# A minibinder for a cyanobacterial DUF3291 protein

The target is a DUF3291 domain-containing protein from Cyanobacteriota, possibly a single domain of it.

Target sequence: MQSYHLAQFNIARMRAPLRDPIMATFVEQLEEINAIADQTPGFIWRLVGDDAIGATSIRPYEDDRWLINLSVWESIEALSNYVYRSQHGRSMQNRRDWFEKSNQATFVLWWIESGHIPTVEEAQIRLEQLRQHGTTPTAFTFRQPFPSPNQRSEV

Starting binder: MITFEELEKIFDKGFDALDALYEKILEFADESDDEEKVEELFEIFVKILNKLIRDRKELDLEILKQQ

Modelled complex:
Amino acid sequence: MQSYHLAQFNIARMRAPLRDPIMATFVEQLEEINAIADQTPGFIWRLVGDDAIGATSIRPYEDDRWLINLSVWESIEALSNYVYRSQHGRSMQNRRDWFEKSNQATFVLWWIESGHIPTVEEAQIRLEQLRQHGTTPTAFTFRQPFPSPNQRSEV
Amino acid sequence: MITFEELEKIFDKGFDALDALYEKILEFADESDDEEKVEELFEIFVKILNKLIRDRKELDLEILKQQ
């Protein structure tokens, strides 16, 4: 029986280039935030760039203000625990200072077979599916957390 | 009589309320030096969120049974 893991992709548009002083405190926090992910029960893998500070050196969009995050988790609950708990001690004002609010989806989830490592291109396709079609079993969010293929077959 | 579509709308409102709660917790965190209380609020938020996520998944499974 095939096992499934949860892939997560999100993007955020910086208000200034990463080297700008207004982004300095974001950069300082990245090591701690990523360490929290690495130590969260259910964490499997995350994309890391050449400079080993998250994925901040990876710029897959022509507009190079877009930062990306791509990771793999055992379950939706493991991911939600990380996403929301990693925010404690961090202010909403700082996030507003660093990143623009988007009028399109910037966060997408999908199921992958265990052992698969998602690519950035794959993740971009999933985000575009979500933007064009809304939530579906192949691209969704926490608001409609589709069961894994194994869980659907149990019905 | 309540439909699955009405239940889905109720869940959407629940997630909207959680988004608003999260923003209020962040505002409190910005204004407070009580780190222990801030941690407690995020823990409560995550528990409520996980409950809502689980219940939404159960609704989707029930919808599948009825089809």

Every structure and every effect on binding described here is a computed prediction, not a measurement.

## The target's Pro145 loop and Tyr84 region

Is p.Arg56Gly/p.Leu64Gln predicted to enhance affinity, reduce it, or leave it alone? Reduce it, so the starting design remains the current lead. In the binder's second helix, Arg56 originally rests on target Gln144 and Pro145, and Leu64 on target Arg152. The variant has no reliable placement. Glycine removes a side chain and favors helices poorly, while glutamine is more polar than leucine, so either could contribute.

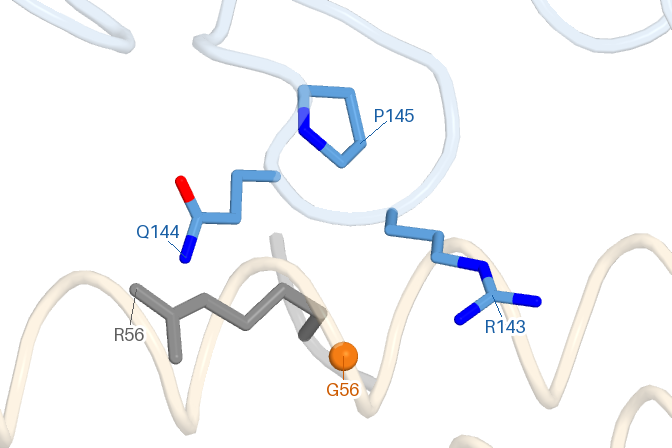
Binder p.Arg56Gly near target Arg143, Gln144 and Pro145, with the old side chain gray, the new one orange and target residues blue. Here and below, any dashes link polar atoms that lie close in one sampled model; the text counts only contacts that most of the models share.

Does p.Phe15Met/p.Ile53Gln/p.Lys57Ala damage the modelled interface? No, it likely benefits binding and becomes the current lead. Met15, in the first helix, keeps target Arg143 but loses Phe142. Gln53 still touches target Ile76, trading Phe142 and Pro145 for a hydrogen bond to Ser80, while Ala57 meets Pro145 where lysine met Pro147. Binder Arg54 gains a salt bridge to target Glu77, though binder Asn50 loses its hydrogen bonds. The small alanine may let the helix settle against the loop, but its share is not isolated.

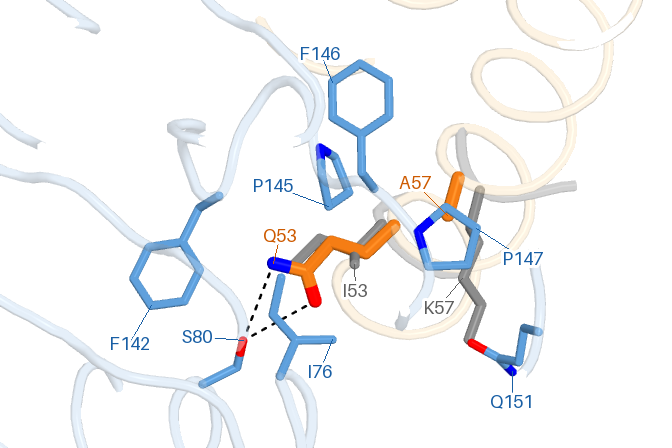
Binder p.Ile53Gln/p.Lys57Ala with target Ile76, Ser80, Phe142, Pro145 and Pro147.

Would p.Asp16Glu/p.Glu39Ile/p.Phe42Met/p.Phe45Tyr hurt the binder's predicted grip? Yes, badly, and it is dropped. In the current lead, Asp16 and Glu39 form salt bridges with target Arg143 and Arg85, while Phe42 and Phe45 lie against target His88 and Tyr84. Isoleucine cannot form a salt bridge, and the other substitutions alter reach or polarity. With no dependable model of the complex, the cause stays open.

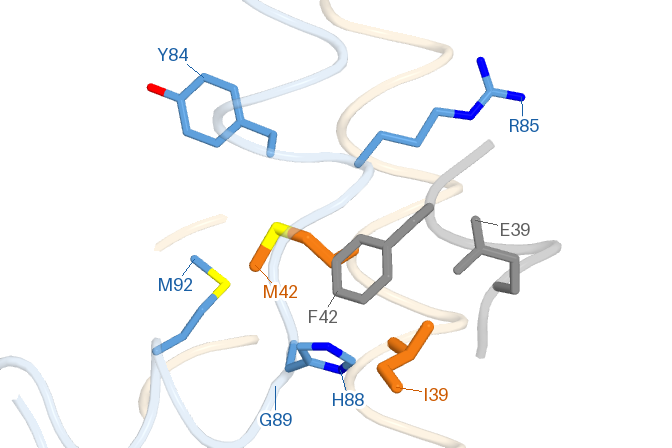
Binder p.Glu39Ile/p.Phe42Met with target Tyr84, Arg85 and His88.

## Along the binder's second helix

Is p.Phe42Leu/p.Asp60Asn predicted to strengthen or weaken binding? To strengthen it, making this the current lead. Leu42 sits against target Arg85, where phenylalanine met His88. Asn60 keeps target Phe146 and adds a hydrogen bond to the Pro145 backbone. An amide can donate a hydrogen to a backbone carbonyl, which a charged aspartate cannot, and this may help. Binder Asp12 and Arg56 also gain polar contacts with target Arg143, while binder Glu43 loses its salt bridge to Arg85.

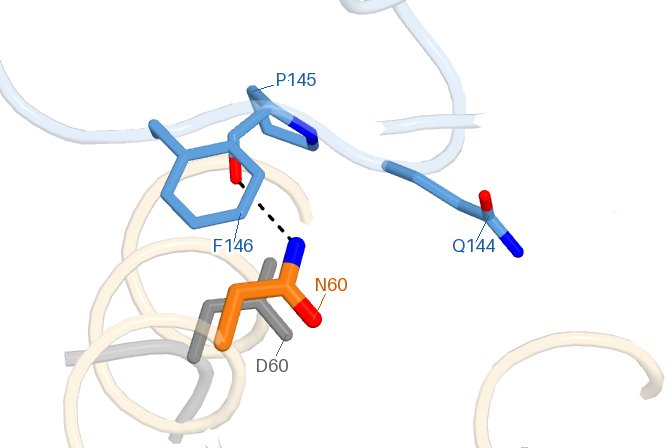
Binder p.Asp60Asn with target Gln144, Pro145 and Phe146.

Which word fits the predicted binding of p.Glu35Gln/p.Asn60Trp, stronger or weaker? Neither; it is about equal, and the current lead stays. At position 35, a salt bridge with target Arg90 becomes a hydrogen bond. Trp60 gives up the bond to the target's Pro145 backbone but spreads over Phe146, Pro147 and Arg152. Broader packing may offset the polar losses.

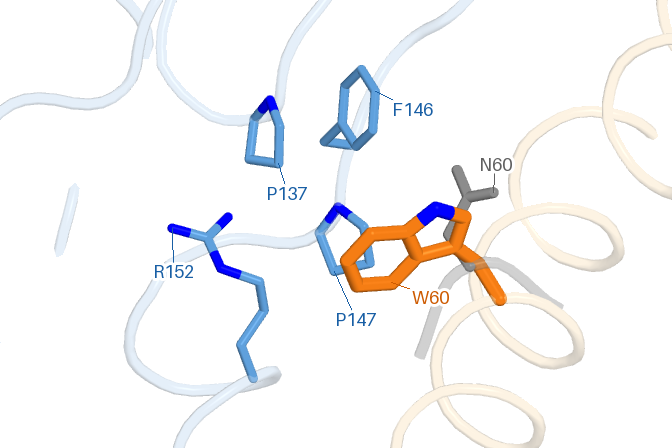
Binder p.Asn60Trp with target Phe146, Pro147 and Arg152, the old binder laid onto the new pose.

How does the predicted affinity of p.Leu26Gly/p.Val46Pro/p.Leu61Arg compare? It is sharply reduced, and the design is set aside. Gly26 loses leucine's contact with target Gln93. Pro46 only grazes target Asn81, where valine met both Asn81 and Arg85. Arg61 keeps target Pro147 but loses Arg152, possibly through charge repulsion. Glycine and proline may also destabilize the two helices.

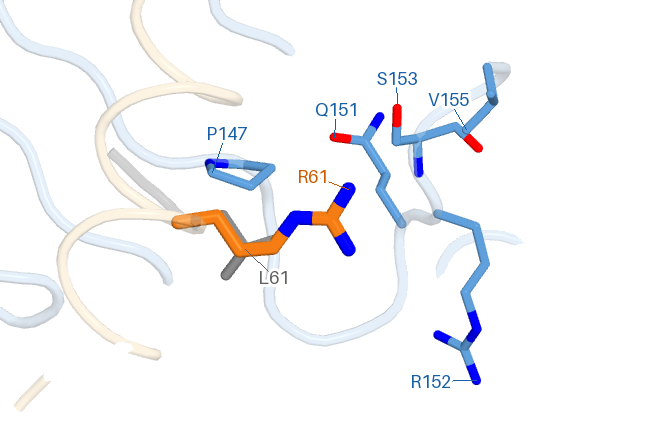
Binder p.Leu61Arg with target Pro147, Arg152 and Ser153.

Is p.Glu43Tyr/p.Ala57Tyr expected to damage the interface? Yes, binding likely suffers, so neither substitution is kept. Tyr43 lies on target Arg85, as glutamate did. Tyr57 retains target Phe146 and Pro147 but loses alanine's contact with Pro145, and binder Gln53 leaves target Ile76 and Ser80. A large ring at 57 may shift the helix against the loop.

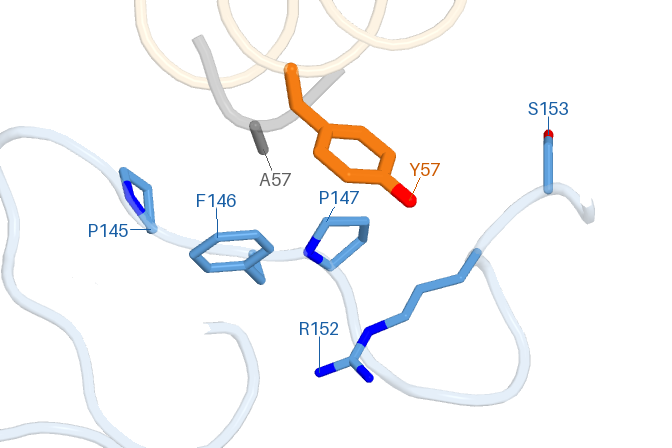
Binder p.Ala57Tyr with target Pro145, Phe146 and Pro147.

Would p.Met15Phe/p.Leu61Trp loosen the modelled grip? No, it is predicted to improve it, and this becomes the current lead. The restored Phe15 touches target Arg143, as methionine did. Trp61 keeps leucine's contacts with target Pro147 and Arg152, reaches Ser153 and hydrogen-bonds to its backbone. Binder Glu62 and Lys65 also engage target Ser153 and Val155. Tryptophan's broad ring and hydrogen-bond donor plausibly suit this loop, though Phe15 may contribute.

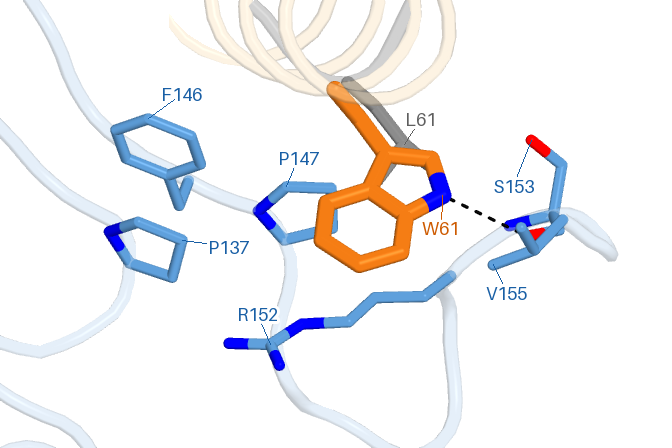
Binder p.Leu61Trp with target Pro147, Arg152, Ser153 and Val155.

## Packing around target Tyr84 and Ile76

Should p.Tyr22Ser/p.Phe45Ser/p.Leu49Phe/p.Ala57Val strengthen or weaken binding? It is predicted to weaken it greatly and is not kept. Binder Tyr22, Phe45 and Leu49 normally cluster on target Tyr84. Both serines scarcely reach that ring, although Phe49 holds it and adds target Ser80 and Phe142. Val57 keeps target Pro145 and Pro147 but loses Phe146. Stripping two aromatic rings from the cluster is a likely cause.

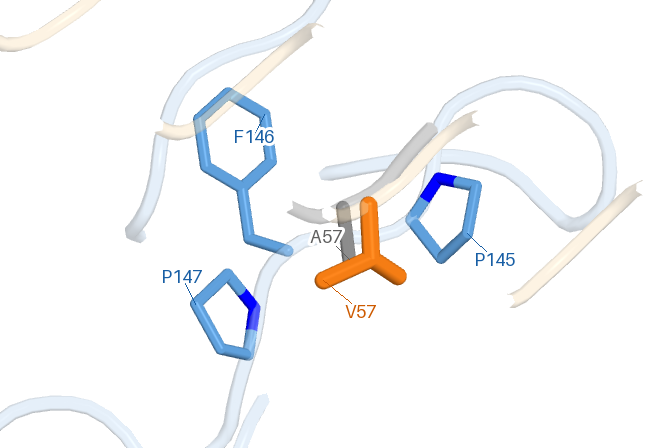
Binder p.Ala57Val with target Pro145, Phe146 and Pro147.

Is predicted binding stronger or weaker with p.Val46Gly/p.Gln53Ile/p.Arg56Lys/p.Gln66Ala? Stronger, and all four enter the current lead. Gly46 gives up most of valine's contact with target Asn81 and Arg85. Ile53 keeps target Ile76 and exchanges the Ser80 hydrogen bond for packing on Pro145. Lys56 stays on target Pro145 and now hydrogen-bonds to Gln144, while position 66 has no lasting contact before or after.

Binder Asn50 hydrogen-bonds to target Ser80 and Asn81, and binder Asp12 regains its salt bridge to Arg143. Nonpolar packing at 53 alongside polar pairing at 50 may be a good fit, but no single substitution can take the credit.

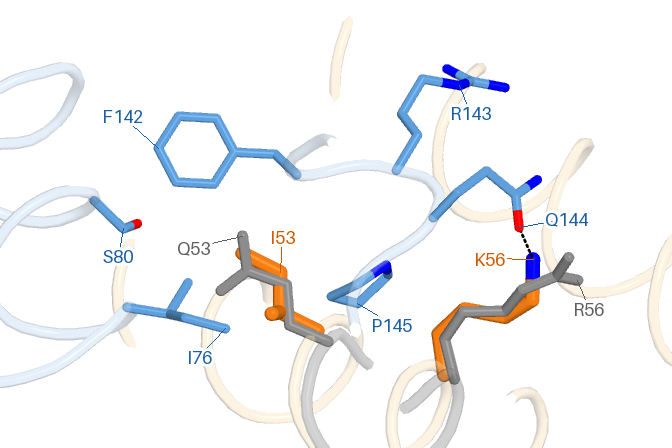
Binder p.Gln53Ile/p.Arg56Lys with target Ile76, Ser80, Gln144 and Pro145.

## Target Arg85 and the binder's first helix

Does p.Glu36Lys/p.Glu43Asp count as affinity-enhancing, affinity-reducing or neutral? Neutral, by prediction, so the current lead stands. Position 36 makes no sustained target contact with either charge. Asp43 forms a salt bridge with target Arg85, which glutamate simply leaned against. The pairing brings no clear gain, perhaps because water competes for both charges.

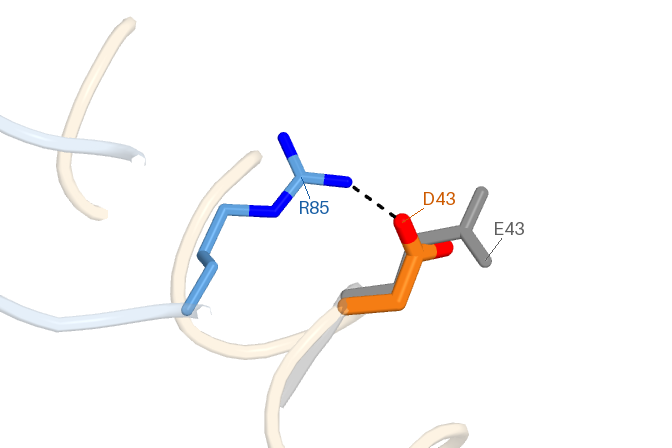
Binder p.Glu43Asp with target Arg85.

Does p.Ala17Asn/p.Leu21Ala harm the computed interface? Yes, binding likely suffers severely, and the design is discarded. Neither position touches the target steadily, before or after, so direct contacts do not explain this. Yet binder Asp12 loses both bonds to target Arg143, and binder Lys56 its bond to Gln144. Asparagine favors helices less than alanine, and shrinking Leu21 may loosen the binder's own packing.

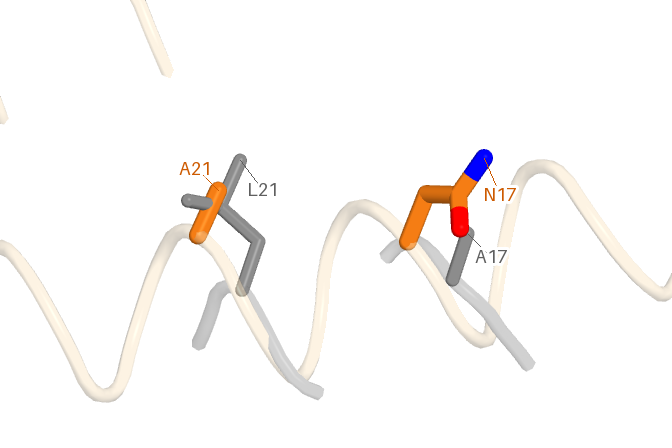
Binder p.Ala17Asn/p.Leu21Ala, with no target residue close enough to draw.

Would p.Tyr22Trp/p.Glu43Asp/p.Trp61Asp cost the binder some grip? Yes, binding is predicted to weaken, and the current lead stays. Trp22 keeps target Tyr84 and adds Gln87, while Asp43 now only brushes target Arg85. Asp61 still meets target Pro147 and Arg152 but loses Ser153, as does binder Glu62. Because Asp43 was tolerated earlier, suspicion falls on the other two, especially the loss of the ring at 61.

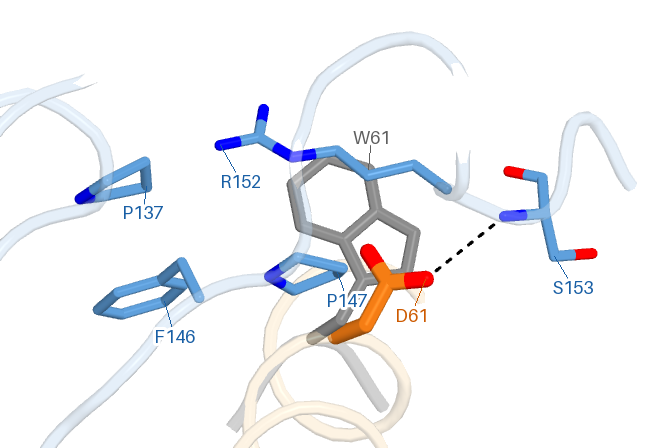
Binder p.Trp61Asp with target Pro147, Arg152 and Ser153.

## Across the target's helices and loops

Is p.Phe15Arg/p.Glu43Leu/p.Asn50Gly/p.Ile53Val predicted to strengthen or weaken binding? To weaken it drastically, so it is dropped. No trustworthy placement emerges, leaving only the old contacts as a guide. Arg15 puts a positive charge where phenylalanine lay on target Arg143, and Leu43 removes an acid beside target Arg85. Gly50 cannot supply the side-chain bonds to target Ser80 and Asn81, and valine has less reach toward Ile76 and Pro145. Any of these could matter.

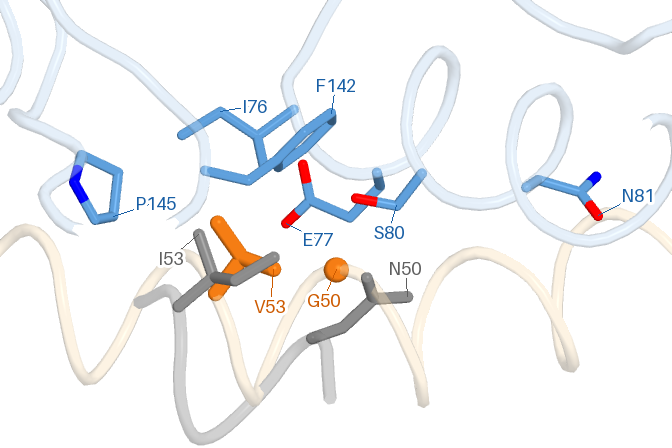
Binder p.Asn50Gly/p.Ile53Val with target Ile76, Ser80, Asn81 and Pro145.

Stronger or weaker: which describes the predicted binding of p.Leu42Asn/p.Phe45Ile? Weaker, and neither is carried forward. Leu42 rests on target Arg85 and Phe45 on Tyr84, but neither replacement keeps a stable contact. Polar asparagine and the shorter isoleucine probably cover this stretch of the target less well.

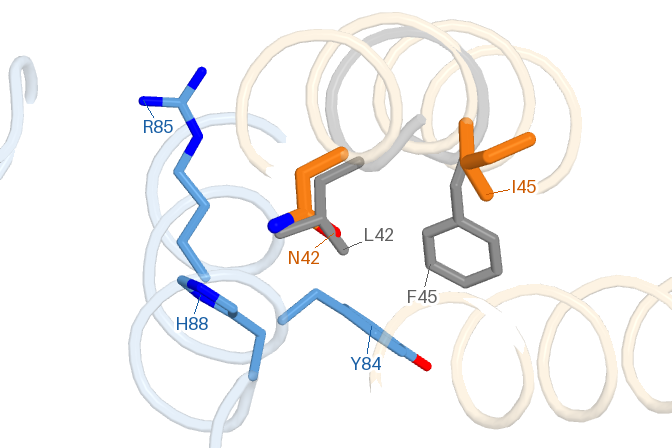
Binder p.Leu42Asn/p.Phe45Ile with target Tyr84, Arg85 and His88.

Is p.Glu39Gly/p.Leu49Phe expected to raise affinity, lower it, or prove neutral? To prove neutral, leaving the current lead in place. Glu39 only skims target Arg85, so glycine sacrifices little contact. Phe49 keeps target Tyr84 and adds Phe142, while binder Asp12 loses its salt bridge to Arg143. This tolerance suggests Phe49 was not the main problem when it accompanied the serines.

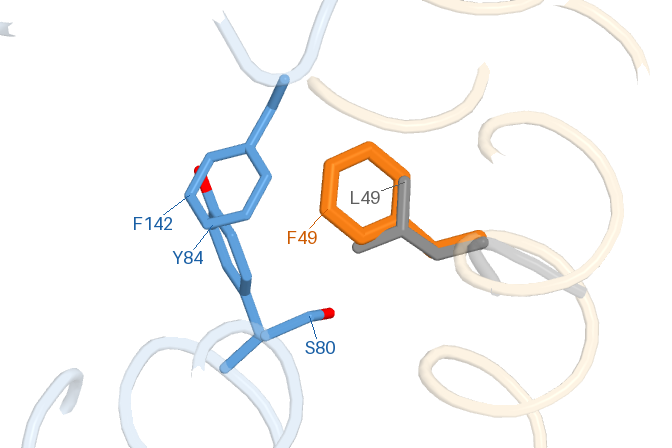
Binder p.Leu49Phe with target Ser80, Tyr84 and Phe142.

Does p.Glu35Gln/p.Leu49Lys/p.Asn60Met/p.Lys65Val damage the predicted interface? Yes, heavily, and it is not adopted. The complex cannot be modelled with confidence. Gln35 cannot keep the salt bridge to target Arg90, though it was tolerated earlier. Lys49 brings charge into the cluster on target Tyr84, a plausible cause. Met60 lacks the amide that bonded to target Gln144 and Pro145, and Val65 lacks the amine for Ser153 and Glu154, so these may add to the loss.

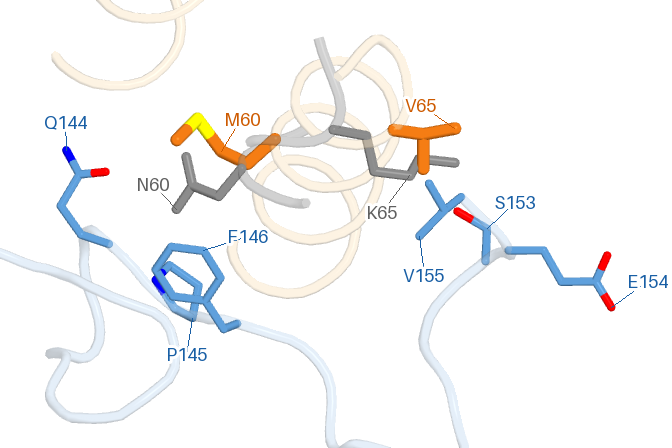
Binder p.Asn60Met/p.Lys65Val with target Gln144, Pro145, Ser153 and Glu154, the variant laid onto the earlier design's pose.

## The whole interface

The best design overall is the one completed by p.Val46Gly/p.Gln53Ile/p.Arg56Lys/p.Gln66Ala. Its interface is confidently modelled, and it is predicted to bind far better than the start. Its net substitutions are p.Phe42Leu/p.Val46Gly/p.Arg56Lys/p.Lys57Ala/p.Asp60Asn/p.Leu61Trp/p.Gln66Ala.

Final binder: MITFEELEKIFDKGFDALDALYEKILEFADESDDEEKVEELLEIFGKILNKLIRDKAELNWEILKAQ

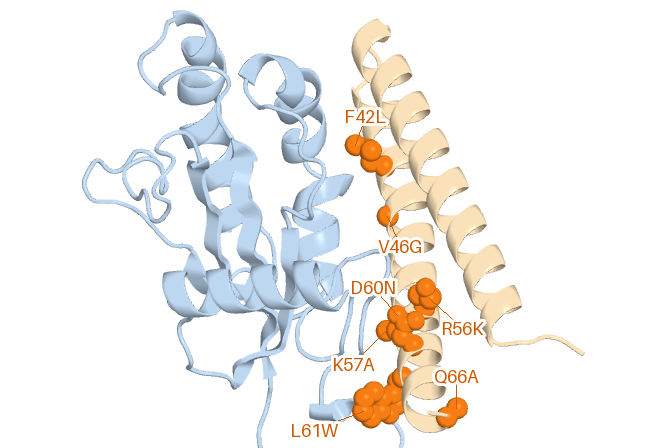
The whole final complex, with the target pale blue, the binder pale orange and side chains that differ from the start as orange spheres.

What does this target want from a binder? The predictions favor an aromatic and nonpolar cluster of binder Tyr22, Phe45 and Leu49 on target Tyr84, with Leu42 on Arg85. They favor acids at binder positions 12, 16 and 19 around target Arg143, with Phe15 or Met15 against it. In the second helix, Asn50 bonds to target Ser80 and Asn81, Ile53 spans Ile76 and Pro145, and Arg54 pairs with Glu77.

Along the target loop from Gln144 to Val155, they favor a small side chain at binder position 57, tryptophan at 61, and hydrogen-bond donors at 56, 60 and 65, although tryptophan is tolerated at 60.

Since substitutions always come in groups, the cautions are inferences. The predictions argue against small or charged residues in the cluster on target Tyr84, bulk at binder position 57, charge at 61, positive charge at 15, and proline at 46, where glycine is accepted. They also favor keeping binder Ala17 and Leu21, which appear to support the interface without touching the target.